User: The target is bacterial 6-carboxy-5,6,7,8-tetrahydropterin synthase: MTTTIAKDFRWEMGHRLPFHNGLCKNIHGHSYKLRVELEGELDNNGMVIDFYDISTIVQPIIDKLDHAFICDEQDSVMIEFFLTNPMKTEVVPFVTTAENICNWLLEQIKEQLLQNPRIHRIAVRLHETEHSYAERSVVIK

The starting binder is a nanobody: QVQLVESGGGLVQAGGSLRLSCAASGSLEEFEVVGWYRQAPGKQRELVAAILGGGFIIYADSVKGRFTLSRDNAKNTVYLQMNSLKPEDTAVYYCNVLSDKSYWGQGTQVTVSS

Here is the predicted structure of the unmutated complex.
């Protein structure tokens, strides 16, 4: 049978939803929390994977986002602003909803784990606030 | 201090191609914006192409489809491939990197004859 392990990651990141009919169209930020769950078979030492190895995969991704503005490439106002006012930015090809960011993070983490024969499932949960989150998972063979 | 060394400029006939190179003394990944600007005589310096965070590339409308920006992080070098050159592309081309400060190369002259 399989066992699930998880590790949490936190960072600060700004964004906006320029087409939103409310306050989220304004520049704002969140203290994001990402939970990464791996379900798999135990090795001979009783581990699915070392928690340090999870961090080695995930932390470089978080480091690019920490204290950055995540920017939809179609947000021309902010793109032009950052061209002349350089700040830490991650430009992405999607509207920066929690759902889209969550899916994007899952895909990057999945790419680093495709060759591990003991991992069966990856799930990520992205919190924008303590009480609201998006979650996505994928089954790996 | 960041040093930028540009090369690849010169004289070319309309329709021709040139490849500009800019070698940086530090890691290109440390900069929020990396790219090329140009300045024709009597005109203001204008954006040609730039790489932003996440590897997103923006081009000036006047060069889209003809110019290609790329970089090689292992060599700390950014390239501007310029195809289908026109006389209006004649300018001094400057490599630019931005972080806490903006750093500029010395410029390389590109002259496109009719």
């Amino acid at each position: 049978m399989t066992t699930t392990i998880a590790k949490d990651f936190r960072w600060e990141m700004g964004h906006r939803l320029p087409f939103h009919n409310g306050l989220c169209k304004n520049i704002h930020g969140h203290s994001y929390k990402l939970r990464v769950e791996l379900e798999g078979e135990l090795d001979n030492n009783g581990m699915v994977i070392d928690f340090y190895d999870i961090s080695t995969i995930v932390q470089p991704i978080i480091d690019k986002l920490d204290h950055a503005f995540i920017c939809d490439e179609q947000d021309s106002v902010m793109i032009e602003f950052f061209l002349t006012n350089p700040m830490k930015t991650e430009v992405v090809p999607f509207v920066t909803t929690a759902e889209n960011i969550c899916n994007w993070l899952l895909e990057q983490i999945k790419e680093q784990l495709l060759q591990n024969p003991r991992i069966h499932r990856i799930a990520v949960r992205l919190h924008e606030t303590e009480h609201s989150y998006a979650e996505r998972s994928v089954v790996i063979k | 201090q960041v040093q930028l060394v540009e090369s690849g400029g010169g004289l070319v006939q309309a329709g021709g191609s040139l490849r500009l190179s800019c070698a940086a003394s530090g890691s290109l990944e440390e900069f929020e914006v990396v790219g090329w600007y140009r300045q024709a005589p009597g005109k203001q310096r204008e954006l040609v192409a730039a790489i932003l965070g996440g590897g997103f590339i923006i081009y000036a409308d006047s060069v889209k489809g003809r110019f290609t920006l790329s970089r090689d992080n292992a060599k700390n070098t950014v390239y501007l491939q310029m195809n289908s050159l026109k006389p209006e592309d004649t300018a001094v081309y400057y490599c630019n990197v931005l972080s806490d400060k903006s750093y500029w190369g010395q410029g390389t002259q590109v002259t496109v004859s009719s």

Where do they meet?

Model: All structures and binding outcomes here are computed rather than measured. Numbering runs sequentially along each chain, without an antibody scheme.

The target offers a hydrophobic patch, formed by helix residues I79 and L83 and strand residue V91, beside a loop carrying P86 and M87. In the binder's CDR2, L52 covers all three patch residues, F56 lies against target E73, I79 and V91, and G53 makes a backbone-to-backbone hydrogen bond with V91. Binder I58 and framework L47 rest on L83. At the target loop, CDR1's E32 meets M87 and CDR3's L98 meets P86.

User: Is binding worse or better with L52I and G53H in the binder?

Model: Worse, by prediction. The candidate has no reliable pose, so what becomes of L52's packing and G53's hydrogen bond is unclear. Histidine may crowd the target strand, but this pair cannot separate the two effects.

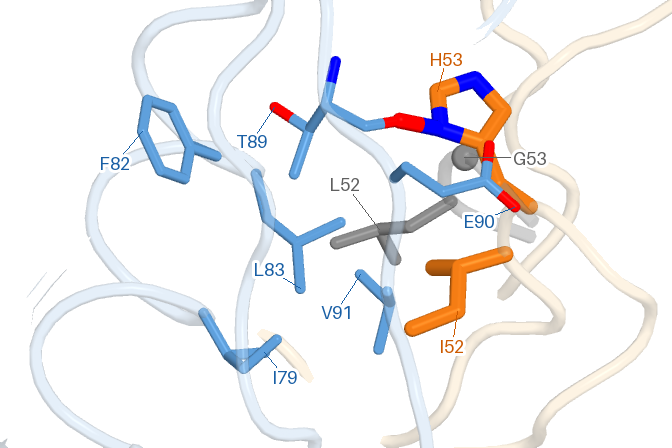
L52I and G53H near target I79, L83 and V91, with old side chains gray, new ones orange and target residues blue. In every panel, a dashed line is a polar contact in that particular model; only those that persist from model to model count as bonds in the text.

User: Rank G53Q alone against the starting design: which binds more strongly?

Model: The starting design is predicted to. With glutamine, the binder cannot be placed with confidence. Glycine has no side chain and allows unusual backbone angles, and either property could help CDR2 approach target V91.

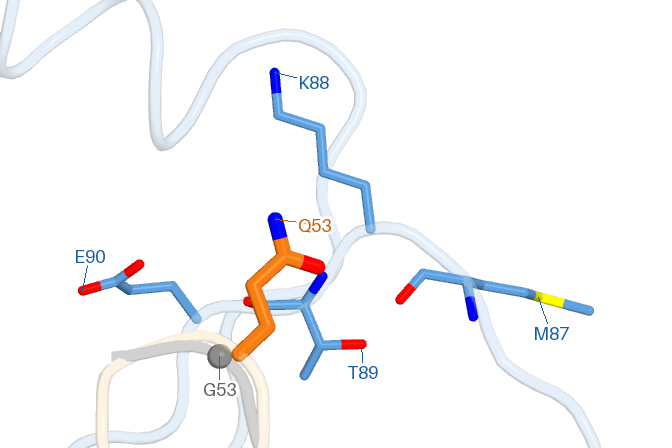
G53Q laid onto the earlier pose, beside target M87, K88, T89 and E90.

User: What do E32V and G53E do to affinity?

Model: They reduce predicted affinity and leave the pose uncertain. Valine shortens the side chain that reaches target M87, while glutamate adds bulk and charge where the backbones meet. Losing glycine may be explanation enough.

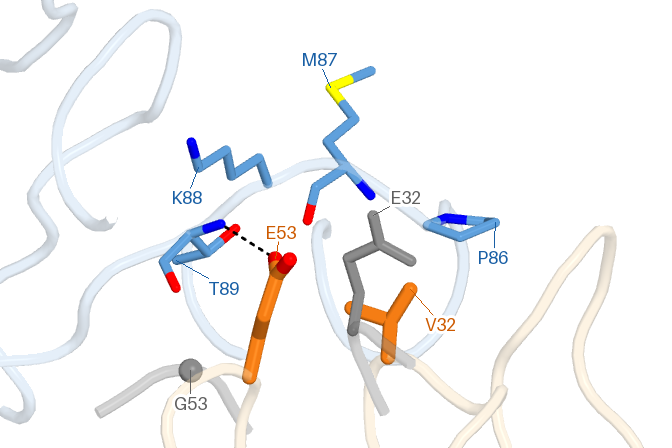
E32V and G53E with target P86, M87, K88 and T89.

User: Is the binder improved by L52G and G53I?

Model: It appears not; modelled binding worsens, and no dependable pose emerges. The mutations strip away the leucine covering the target patch and put a branched side chain next door, where it probably cannot do the same job.

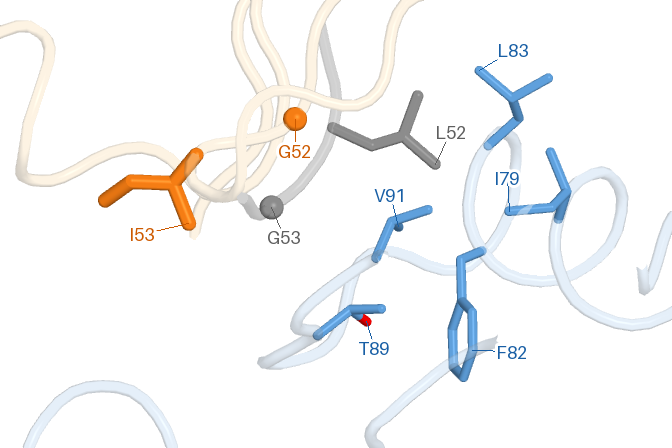
L52G and G53I overlaid on the earlier pose, near target I79, L83 and V91.

User: Is binding worse or better with A50E and F56W?

Model: The prediction is worse. Binder A50 only grazes target L83, so glutamate could bring a charge against a nonpolar surface. Tryptophan might also be too large for F56's place by target E73, I79 and V91. Without a trustworthy pose, both remain guesses.

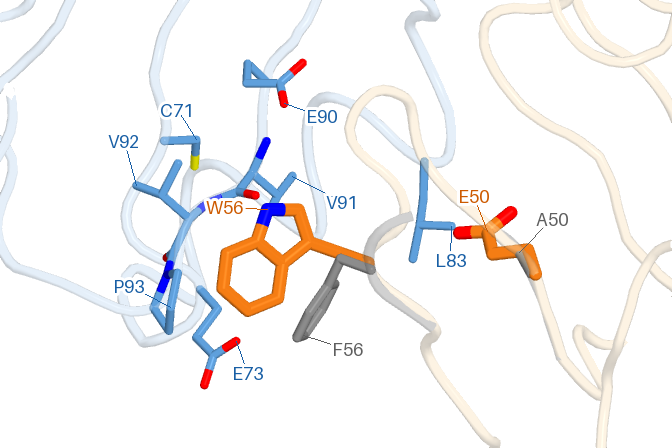
A50E and F56W on the earlier pose, with target E73, L83 and V91.

User: How does a candidate with V33P and G53R rank against the starting design?

Model: The starting design is expected to bind more strongly. Binder V33 lightly touches target F82, L83 and P86, whereas the candidate's placement is unresolved. Proline may distort CDR1, and arginine again puts a large residue in glycine's place.

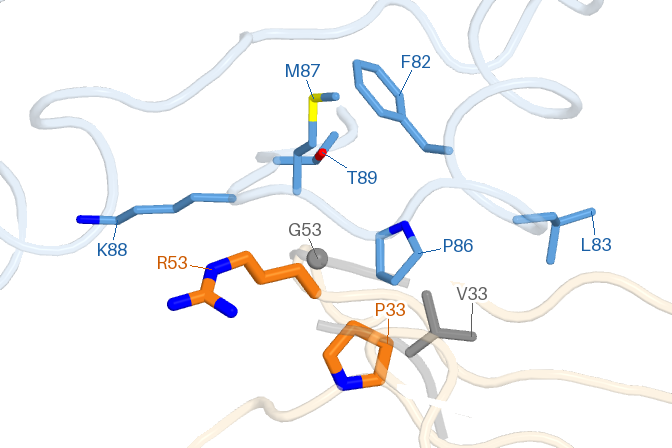
V33P and G53R set onto the earlier pose, near target F82, L83, P86 and T89.

User: What does L52I alone do to affinity?

Model: It raises predicted affinity, making this the best design so far. Isoleucine keeps the packing on target I79 and V91 but gives up L83, while binder I58 gains contact with I79. Branching nearer the backbone may seat CDR2 better on the patch. This also points to G53H as the liability in the first candidate.

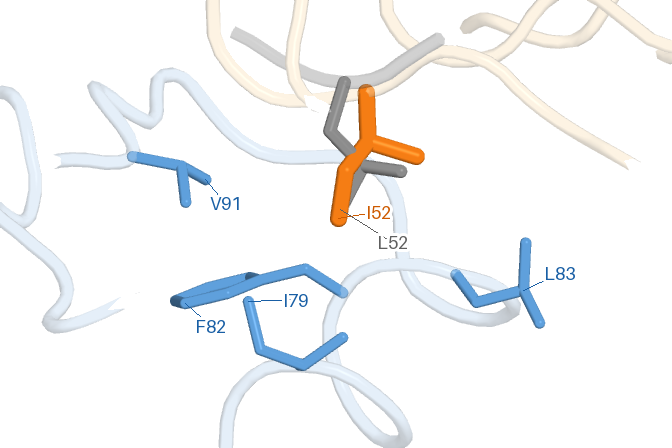
L52I with target I79, F82, L83 and V91.

User: Is that design improved by G54T and L98A?

Model: It appears so, with a large predicted gain, and both mutations are kept. Binder G54 only skims target T89 and E90, but threonine packs against E90 and hydrogen-bonds to it, as suits a hydroxyl beside a carboxylate. Alanine at 98 gives up most of leucine's contact with target P86.

Elsewhere, binder E32 gains target K88, I52 loses its packing on I79 and V91, and G53 loses its backbone bond. The new bond to E90 is a plausible source of the gain, but neither mutation is tested alone.

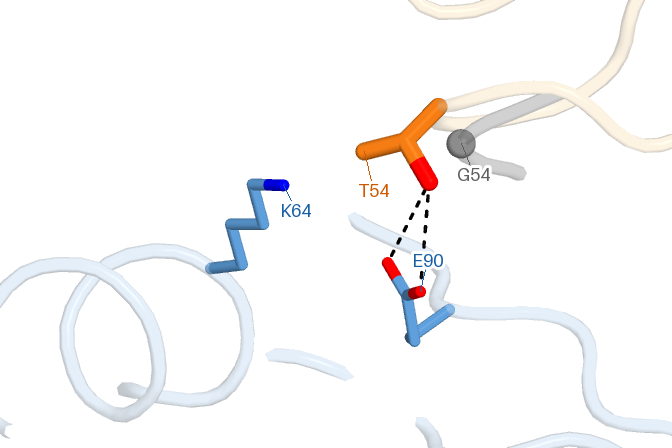
G54T with target K64 and E90.

User: Is binding worse or better with T54N and A98M?

Model: Worse, as modelled. Asparagine keeps both interactions with target E90 and adds a hydrogen bond to the V91 backbone, while methionine restores packing on P86. Binder I52 and I58 regain contacts with the patch, although E32 loses target K88. The contacts mostly look richer, so they do not explain the drop.

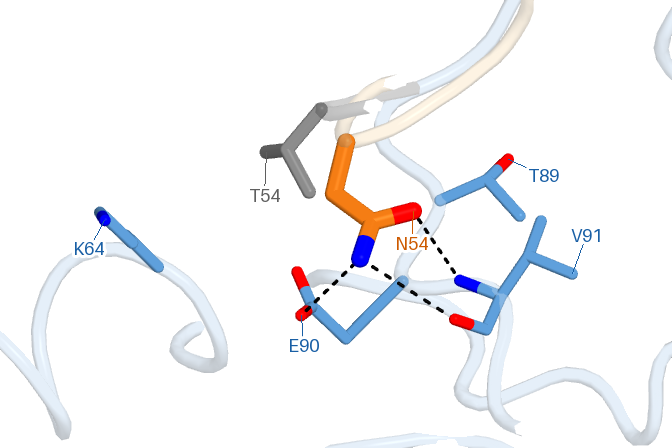
T54N with target K64, T89, E90 and V91.

User: Rank V33M against the best design so far: which binds more strongly?

Model: The best design so far, according to the prediction. Binder V33 now sits against target L83 and P86, and methionine touches the same pair. A longer, more flexible side chain may cost more to hold in place without reaching anything new.

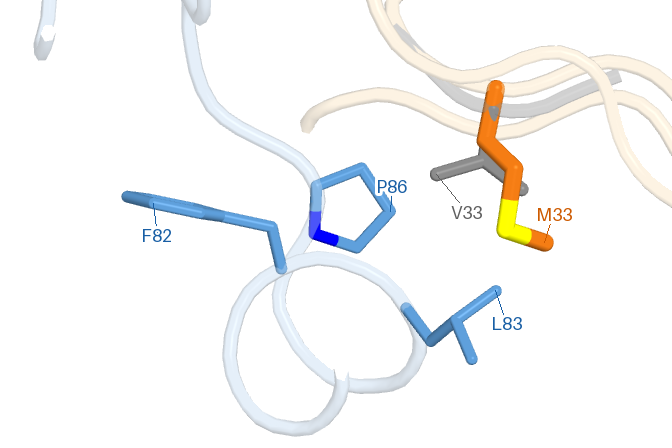
V33M with target F82, L83 and P86.

User: What do G53D and S99N do to affinity?

Model: They sharply reduce computed affinity, and no convincing pose remains. Beforehand, binder G53 only brushes target T89, and S99 brushes P86. The earlier candidates make G53D the likelier cause, which would mean glycine matters even without its hydrogen bond, but S99N may contribute.

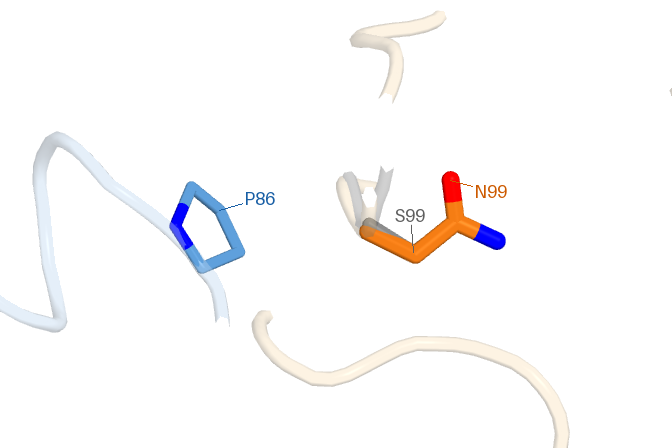
S99N laid onto the earlier pose, beside target P86.

User: Is the binder improved by E32D and G55D?

Model: It appears so; predicted binding strengthens, and both are carried forward. Aspartate at 32 keeps the negative charge on a shorter side chain, retaining target P86 and M87 but losing K88. Binder position 55 has no stable target contact before or after, and I52 regains V91. A subtle change in loop shape is possible, but the contacts give no clear reason.

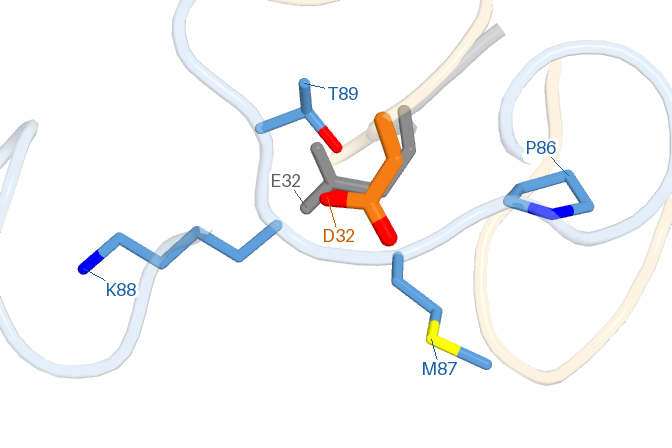
E32D with target P86, M87, K88 and T89.

User: Is binding worse or better with S99G?

Model: Neither; predicted binding is about the same, so S99 stays. Serine and glycine both just graze target P86, suggesting that the hydroxyl adds little.

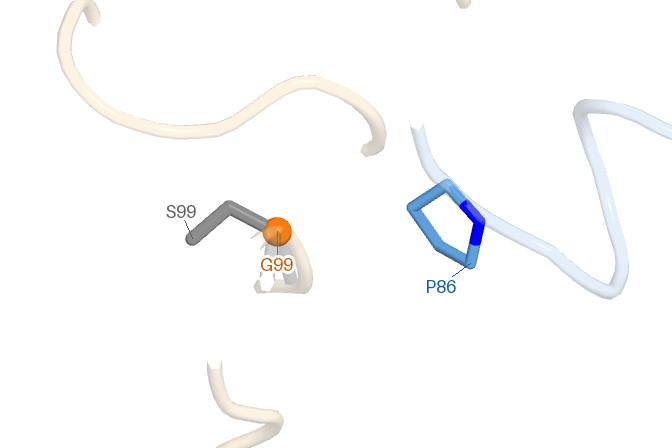
S99G beside target P86.

User: How do S99G and S102E together rank against the best design so far?

Model: They look equivalent in the prediction, and neither mutation is kept. Binder position 99 still skims target P86, while 102 makes no lasting contact as serine or glutamate, so the added charge seems to have no partner.

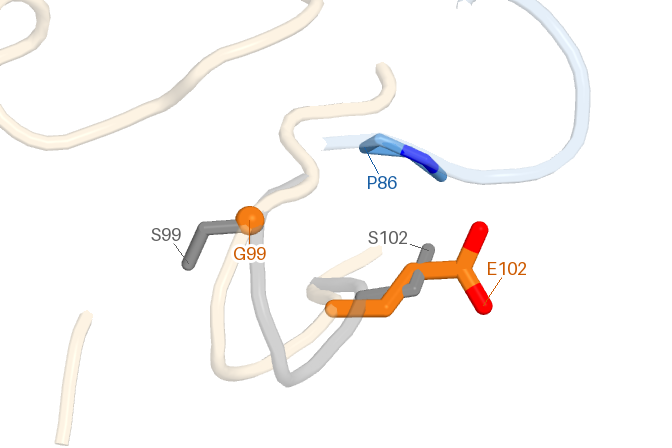
S99G and S102E with target P86.

User: What do F56D and A98P do to affinity?

Model: Predicted affinity falls steeply, and the pose becomes unreliable. Aspartate removes the ring lying on target I79 and V91 and may repel nearby E73. Proline could strain CDR3 where A98 now rests against target P86. Either or both could be responsible.

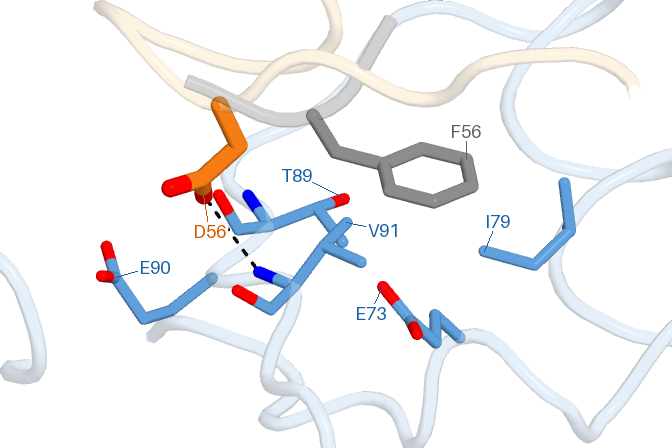
F56D with target E73, I79, E90 and V91.

User: Is the binder improved by I58V?

Model: It appears not; modelled binding hardly changes, so I58 stays. Both side chains make only glancing contact with target I79 and L83, which may be why trimming one carbon matters so little.

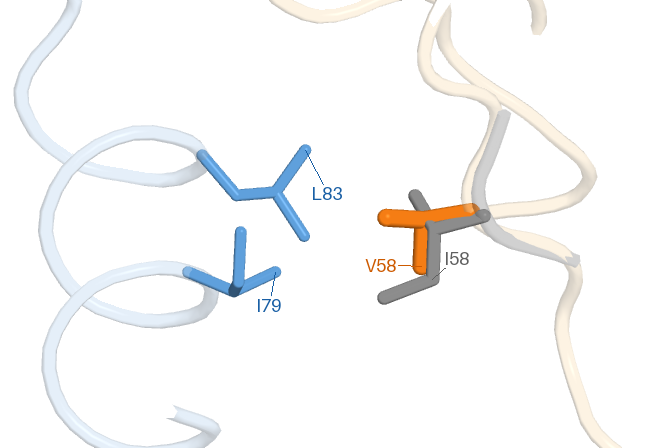
I58V with target I79 and L83.

User: Which design is best overall?

Model: The one carrying E32D, L52I, G54T, G55D and L98A, which has a confidently modelled interface and is predicted to bind far better than the start: QVQLVESGGGLVQAGGSLRLSCAASGSLEEFDVVGWYRQAPGKQRELVAAIIGTDFIIYADSVKGRFTLSRDNAKNTVYLQMNSLKPEDTAVYYCNVASDKSYWGQGTQVTVSS

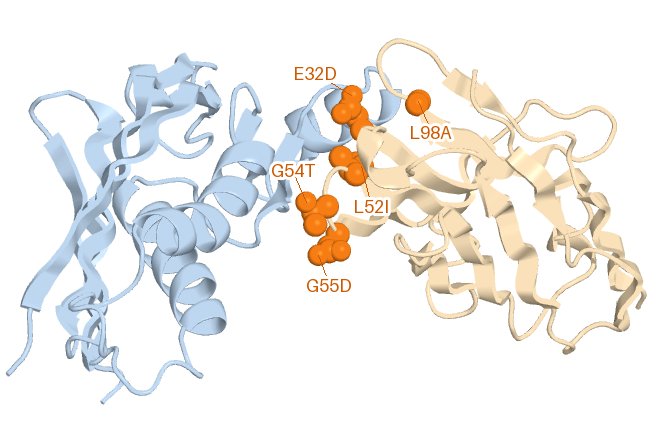
The final complex, with the target pale blue, the binder pale orange and side chains that differ from the start as orange spheres.

User: What does this target want from a binder?

Model: The predictions favor hydrophobic cover for its patch: binder I52 on target L83 and V91, aromatic F56 across E73, I79 and V91, L47 on L83, and compact V33 against L83 and P86. Around that core, they favor short side chains, with T54 hydrogen-bonding to target E90, A98 on P86, and D32 against P86 and M87. Only L52I is shown to help by itself; T54 arrives with A98, and D32 with D55.

Keep glycine at binder position 53, since every candidate replacing it fares worse. Avoid methionine at 33, and be wary of the pairs A50E with F56W, F56D with A98P, and T54N with A98M. The mutations I58V, S99G and S102E appear tolerated but bring no predicted gain.